User: The target is the hydrogenase maturation protease from Desulfovermiculus.

Target sequence: MSRLMVLGLGNIVHQDKGLGIYAVRDLYREQWPQEVCFVDRGMLADIPLRLDGVHGLLVLDAWQAGFLPGSMARMSMDQVQARPELVPEPLFWRGLALADVLGQNVRVVFLGLEAESTACDLRLSPSVQAAYPRFLQVVREEIYTMHNDFVAARSEETVWD

Starting binder: MRRRRRRRRRRVTFEVSHPDPAFIPAARKFLERFGPDSVSVEDVTRHDDGWITATFEITLPAR

Co-folded model of the target and the binder:
Amino acid sequence: MSRLMVLGLGNIVHQDKGLGIYAVRDLYREQWPQEVCFVDRGMLADIPLRLDGVHGLLVLDAWQAGFLPGSMARMSMDQVQARPELVPEPLFWRGLALADVLGQNVRVVFLGLEAESTACDLRLSPSVQAAYPRFLQVVREEIYTMHNDFVAARSEETVWD
Amino acid sequence: MRRRRRRRRRRVTFEVSHPDPAFIPAARKFLERFGPDSVSVEDVTRHDDGWITATFEITLPAR
Repeated sequence: MSRLMVLGLGNIVHQDKGLGIYAVRDLYREQWPQEVCFVDRGMLADIPLRLDGVHGLLVLDAWQAGFLPGSMARMSMDQVQARPELVPEPLFWRGLALADVLGQNVRVVFLGLEAESTACDLRLSPSVQAAYPRFLQVVREEIYTMHNDFVAARSEETVWD
Repeated sequence: MRRRRRRRRRRVTFEVSHPDPAFIPAARKFLERFGPDSVSVEDVTRHDDGWITATFEITLPAR
């Protein structure tokens, strides 16, 4: 079965860098189509990302781009590849590079909030915490958009030429 | 006139949202670090919950 992976990056011990992990932990308990899976990368950061059987990848992380703290930004793979320091996760990039070498066609979308603080503390900053409920709503909508696009594309499969 | 090879400029869009409109000039500053030929705000939407969504378009020089 081809999967849509919702991937939480980051580290909960550095405040807003825990955003993606908190979001995955809150969302996976909801009802989703069977092909939607959630991965908390914080426990797997030392292992290269595996994308076997994945057609779509929604990456959740905090931005450190210089936007106003609490800003929400959606980026494509092309936009992040122009500034790969936005996702400082070497084993994430290695996993994507491997998927590309293997000819896997994975659609990647990044969603995040601009960090206010990444100090050594477990709680989200005030501005990120205030935006968090809306962030989850946008993530839910993106999951369904990506899922519906895949279902539609699969319905048009088996057209020779 | 000198012969010049015409190169296609790249247009890239970014969507950013925040309740404080001050996010727009902050996002423009970030986008200007890419060295674009232009940065424009193509659309601004005000939502019922007080959030504002702005779509930025940058035009990058040909490679």

All structures and binding effects here are computed estimates, with no experimental test behind them. What does p.His47Gln/p.Trp51Gln do to the binder?

Advisor: It is predicted to weaken binding greatly. Binder Trp51 originally rests against target Met72, Ala131 and Arg134, while binder His47 only grazes that arginine. The candidate cannot be placed reliably on the target. Losing the broad aromatic ring is the likelier cause, though the replacements are not separated.

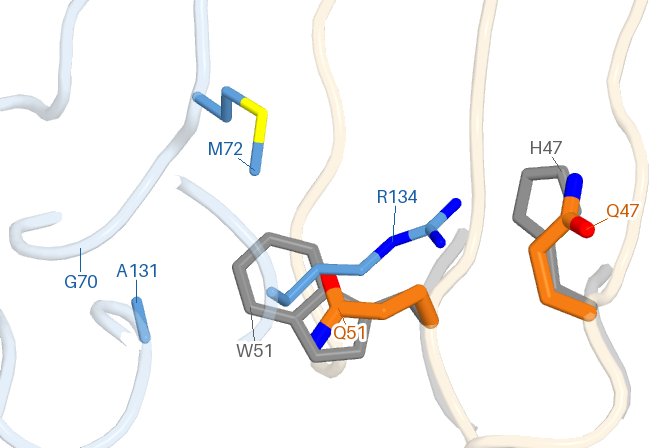
Binder p.His47Gln/p.Trp51Gln, with old side chains gray, new ones orange, and target Met72, Ala131 and Arg134 blue. These views use one predicted model apiece and draw its polar contacts as dashes; only those that persist from model to model count as bonds in the text.

User: What about p.Asp20Arg/p.Phe30Tyr?

Advisor: This is expected to be a much weaker binder. In the starting design, binder Asp20 meets target Leu68, and binder Phe30 lies against target Ala65, Phe67 and Leu86. No dependable arrangement emerges afterward. Tyrosine's hydroxyl may suit that greasy patch poorly, or the loop's charge reversal may interfere.

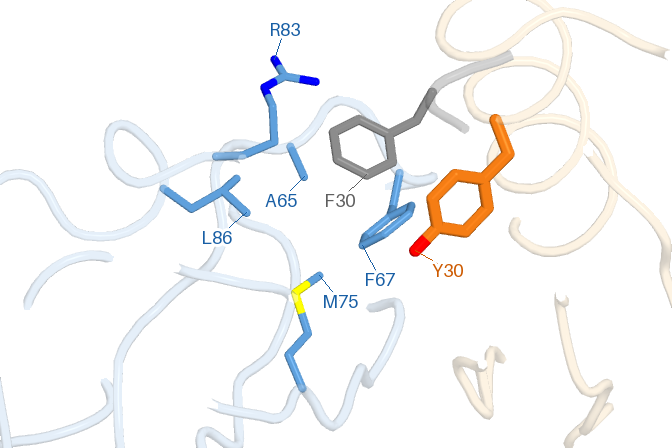
Binder p.Phe30Tyr laid onto the earlier pose, near target Ala65, Phe67 and Leu86.

User: And p.Arg33Gln/p.Phe34Gln?

Advisor: The pair is predicted to be very damaging. Binder Gln33 removes a positive charge near target Arg83 but finds no lasting partner. Binder Gln34 only brushes that arginine, where phenylalanine had packed, although binder Phe30 now reaches it. The helix may need a nonpolar residue at 34.

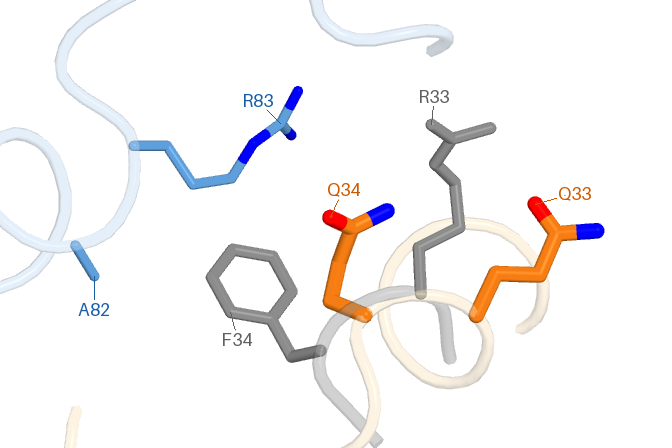
Binder p.Arg33Gln/p.Phe34Gln beside target Ala82 and Arg83.

User: How does p.Arg33Trp/p.Asp49Tyr fare?

Advisor: It is predicted to destabilize the complex. Binder Trp33 packs against target Arg83 in place of a like charge, and binder Tyr49 trades a salt bridge with target Arg134 for packing. Binder Asp20 also loses target Leu68. These contacts do not single out a cause.

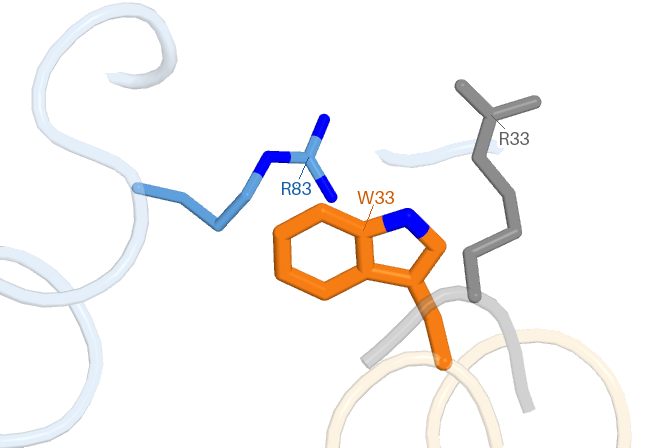
Binder p.Arg33Trp beside target Arg83.

User: What happens with p.Phe23Ala/p.Lys29Arg?

Advisor: This candidate is predicted to strengthen binding and becomes the running best. In the binder's helix, Ala23 still reaches target Leu68, suggesting the ring is unnecessary, while position 29 has no stable contact either way. Binder Phe14 exchanges target Gln79 for Phe67 and Ala73. Binder Glu15 loses its backbone hydrogen bond with target Arg74, and binder Val16 leaves target Phe67. Neither replacement can take sole credit.

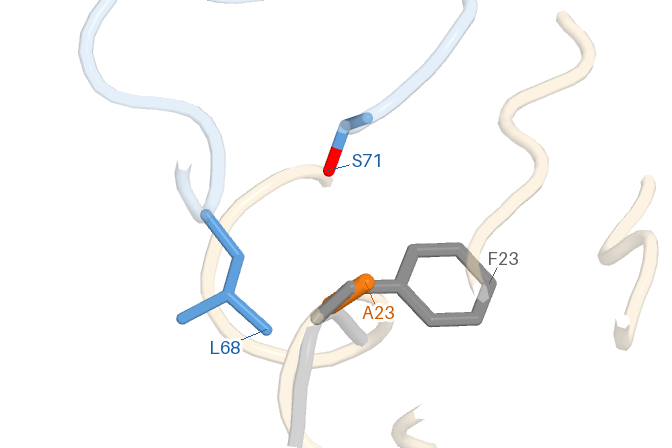
Binder p.Phe23Ala near target Leu68 and Ser71.

User: On that background, what about p.Arg9Tyr/p.Ala27Gly?

Advisor: A far weaker binder is expected, with no trustworthy placement. Binder Arg9 sits in a loop without a steady partner, whereas binder Ala27 touches target Phe67. Glycine removes that methyl group and may also loosen the helix.

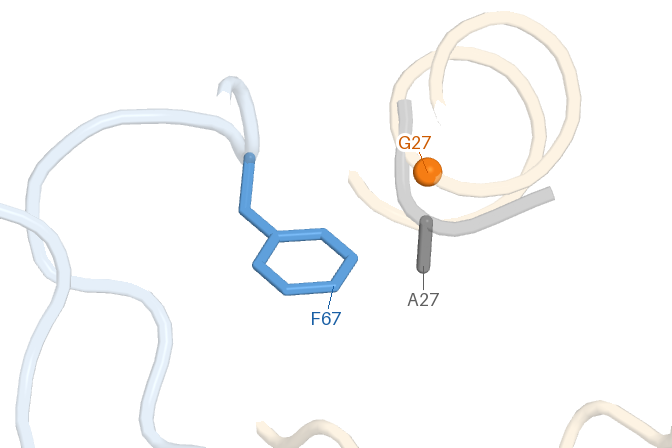
Binder p.Ala27Gly beside target Phe67.

User: And p.Asp20Asn/p.Ala27Val?

Advisor: These replacements are predicted to be very harmful. Binder Asn20 keeps the contact with target Leu68, binder Val27 keeps target Phe67, and binder Phe14 regains target Gln79. The contacts do not explain the drop, though branched valine generally suits helices less well than alanine.

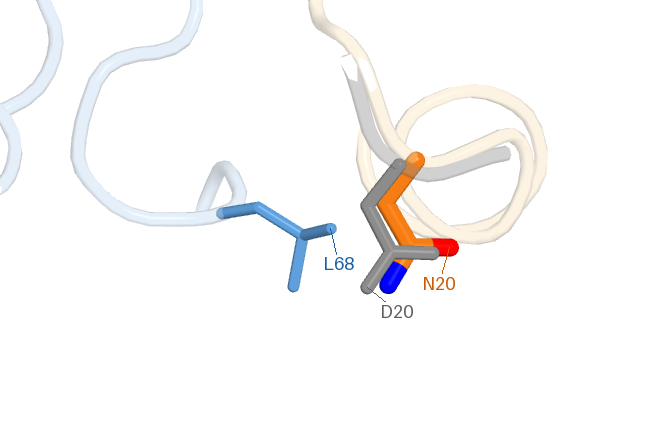
Binder p.Asp20Asn beside target Leu68.

User: What does p.Ala23Trp/p.Trp51Arg do?

Advisor: It is predicted to destabilize the complex severely, leaving its arrangement uncertain. Binder position 23, next to target Leu68, becomes much bulkier. Binder position 51 swaps a ring that lay against target Arg134 for a positive charge, so lost packing and repulsion could both contribute.

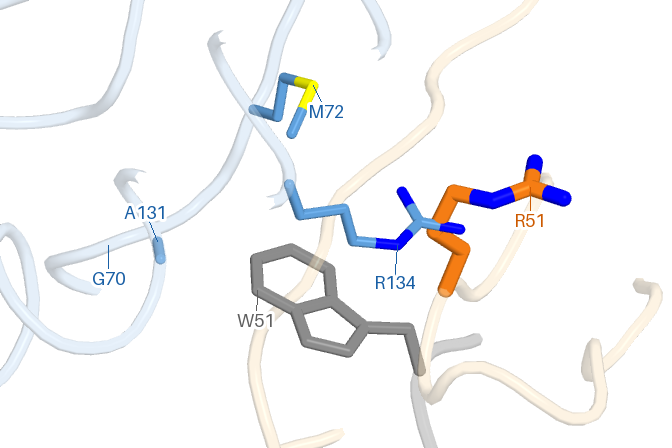
Binder p.Trp51Arg laid onto the earlier pose, near target Met72, Ala131 and Arg134.

User: How about p.Ala22Arg/p.Arg33Lys?

Advisor: The pair is predicted to be tolerated, without a gain, so it is not kept. Binder position 22 skims target Leu68 before and after. Binder Lys33 retains the positive charge and only grazes target Ala65 and Arg83. Both seem peripheral here.

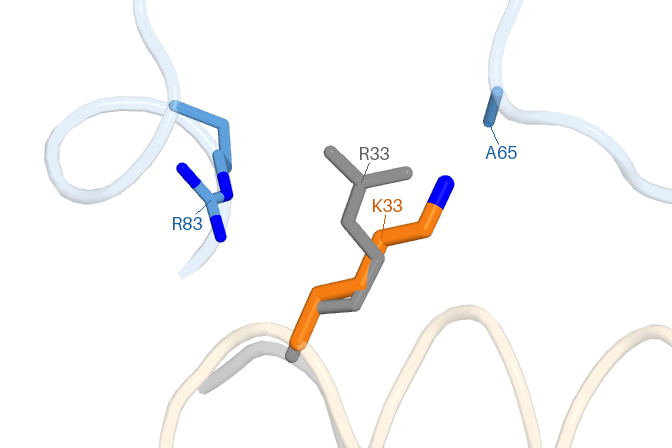
Binder p.Arg33Lys near target Ala65 and Arg83.

User: And p.Phe14Trp/p.Ala22Leu?

Advisor: Binding is predicted to weaken sharply, and the candidate has no reliable placement. Binder Phe14 nestles against target Phe67, Ala73 and Met75, where a larger ring may not fit. Binder Ala22 hardly reaches target Leu68, making it the less likely cause.

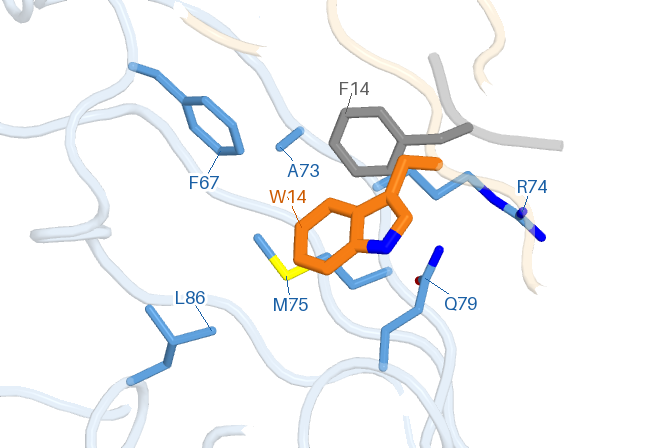
Binder p.Phe14Trp among target Phe67, Ala73 and Met75.

User: What about p.Ser17Trp/p.Asp49Tyr?

Advisor: This is predicted to be highly damaging. Binder Trp17 preserves the backbone hydrogen bond with target Met72 and adds packing against target Met72, Ala73 and Arg74. Binder Tyr49 leans on target Arg134 in place of the salt bridge. The cause is unclear, but added contact evidently does not guarantee a better prediction.

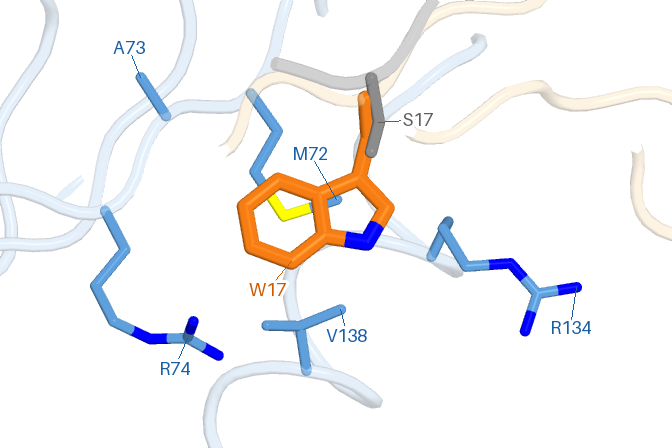
Binder p.Ser17Trp near target Met72, Ala73 and Arg74.

User: How does p.His18Trp/p.Ala27Leu fare?

Advisor: It is expected to be a much weaker binder, with no convincing bound arrangement. Binder His18 fits against target Leu68, Gly70 and Ser71 and hydrogen-bonds to the backbone of target Pro69. Tryptophan may disrupt that fit, while binder Leu27 may crowd target Phe67.

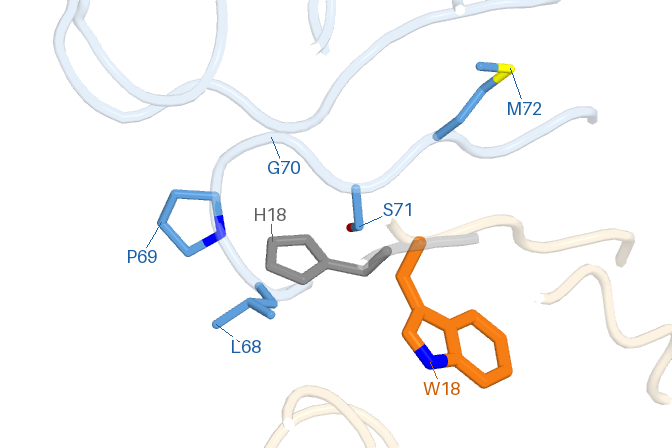
Binder p.His18Trp near target Leu68, Pro69, Gly70 and Ser71.

User: And p.Asp20Ile/p.Arg33Thr?

Advisor: The candidate is predicted to weaken binding greatly. Binder Ile20 loses target Leu68, while binder Thr33 leaves target Arg83 and hydrogen-bonds to the backbone of target Gly66. The binder shifts, gaining contacts with target Ala82 and Arg74, but binder Phe14 loses target Ala73 and binder His18 loses target Leu68 and Pro69. The loosened grip on that target loop may outweigh the gains.

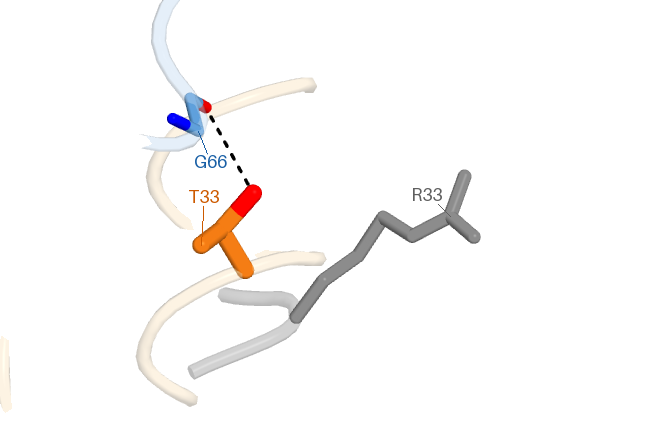
Binder p.Arg33Thr near target Gly66, with the old binder laid onto the new pose.

User: What happens with p.Phe14Leu/p.Phe34Leu?

Advisor: The pair is predicted to stabilize the complex and joins the running best. Binder Leu14 keeps target Phe67 and Met75 but gives up Ala73. Binder position 34 goes from packing against target Ala82 and Arg83 to skimming target Arg83 and Glu85.

The binder repositions: its Arg10 meets target Gln79 and Gln81, and its Arg11 forms a backbone hydrogen bond with target Asp78. Binder Phe30 loses target Leu86, and binder Arg33 escapes the like charge of target Arg83. Together, the smaller nonpolar side chains may allow longer strand pairing.

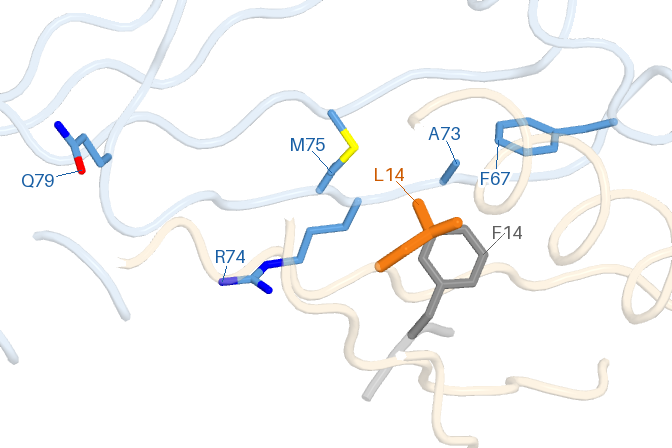
Binder p.Phe14Leu among target Phe67, Ala73 and Met75.

User: From there, what about p.Ala27Gly/p.Trp51Phe?

Advisor: It is predicted to be very harmful. Binder Gly27 scarcely reaches target Phe67, and binder Phe51 keeps target Arg134 but loses Ala131. The new packing and backbone bond of binder Arg10 and Arg11 also disappear. Both smaller residues plausibly leave gaps.

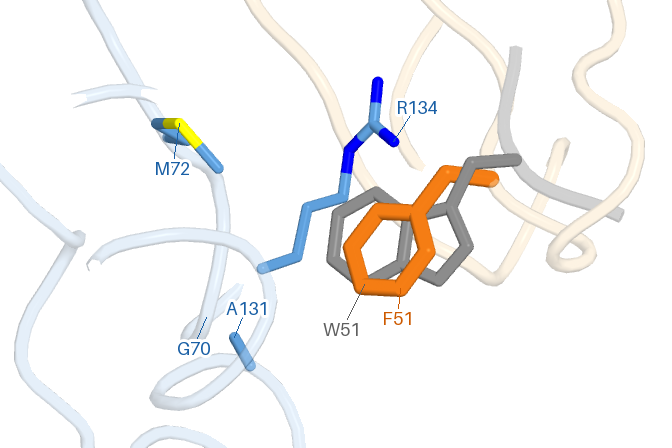
Binder p.Trp51Phe near target Met72, Ala131 and Arg134.

User: And p.Arg10Lys/p.Arg46His?

Advisor: These are predicted to be harmless, leaving the running best unchanged. Binder Lys10 still lies against target Gln79 and Gln81. It loses both a hydrogen bond to the latter and the nearby like charge of target Arg83, which may offset each other. Binder position 46 has no lasting contact either way.

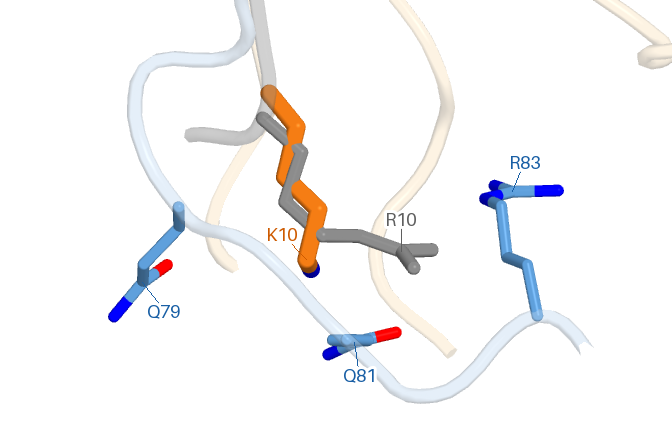
Binder p.Arg10Lys near target Gln79, Gln81 and Arg83.

User: What does p.Glu15Lys/p.Asp49Asn do?

Advisor: Predicted binding stays about the same, and neither replacement is kept. Binder Lys15 loses packing against target Arg74 but preserves their backbone bond. Binder Asn49 gives up the salt bridge and only brushes target Arg134, while binder Trp51 loses target Ala131. The two acidic side chains appear dispensable here.

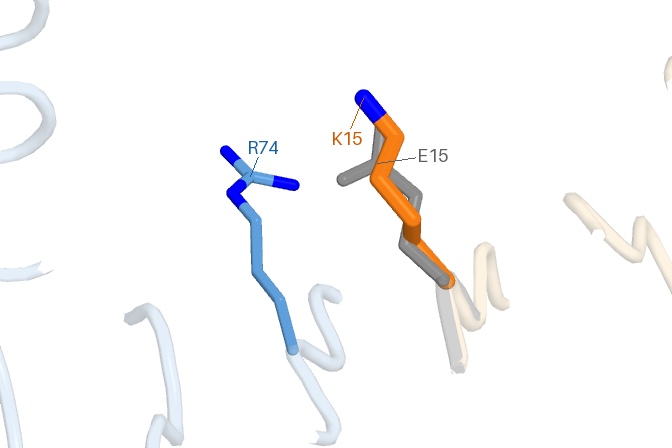
Binder p.Glu15Lys beside target Arg74.

User: How about p.Arg8Thr/p.Leu14Gln?

Advisor: This is predicted to destabilize the complex greatly. Binder loop position 8 has no steady partner in either form. Binder Gln14 abandons target Phe67 and Met75 for hydrogen bonds to target Gln79 and the backbone of target Arg74. The binder shifts, losing its Arg10 packing and Arg11 backbone bond. Polar bonds seem a poor substitute for nonpolar packing here.

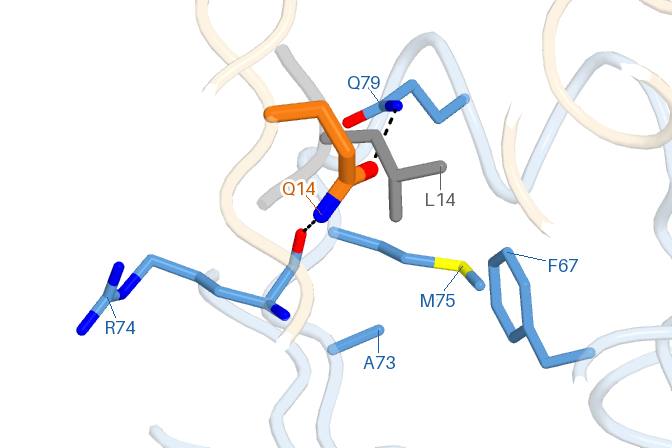
Binder p.Leu14Gln near target Phe67, Arg74, Met75 and Gln79.

User: Which design is best overall, and what does this target want?

Advisor: The best carries p.Phe14Leu/p.Phe23Ala/p.Lys29Arg/p.Phe34Leu. It is expected to be a far stronger binder than the start, and its interface is modeled with confidence.

Final sequence: MRRRRRRRRRRVTLEVSHPDPAAIPAARRFLERLGPDSVSVEDVTRHDDGWITATFEITLPAR

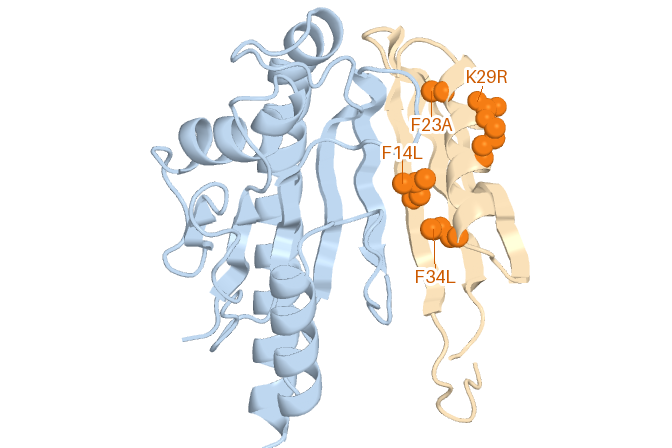
The final complex, with the target pale blue, the binder pale orange and side chains that differ from the start as orange spheres.

The predictions favor a binder strand whose residues 11, 13, 15 and 17 pair through the backbone with target Asp78, Ser76, Arg74 and Met72. Binder Arg11 adds a salt bridge to target Asp78, and either arginine or lysine serves at binder position 10.

They also favor nonpolar cover over target Phe67 and Met75, supplied by binder Val12, Leu14, Val16, Ala26, Ala27 and Phe30. Binder His18, Asp20 and a small Ala23 hold target Leu68, while binder Trp51 spans target Ala131 and Arg134. Binder position 34 seems best kept nonpolar.

Because the replacements come in pairs, individual blame is inferred. Still, the predictions favor avoiding tryptophan or glutamine at binder position 14, glycine or larger side chains in place of Ala27, added bulk at 17, 18 or 49, and replacement of Asp20, Phe30 or Trp51.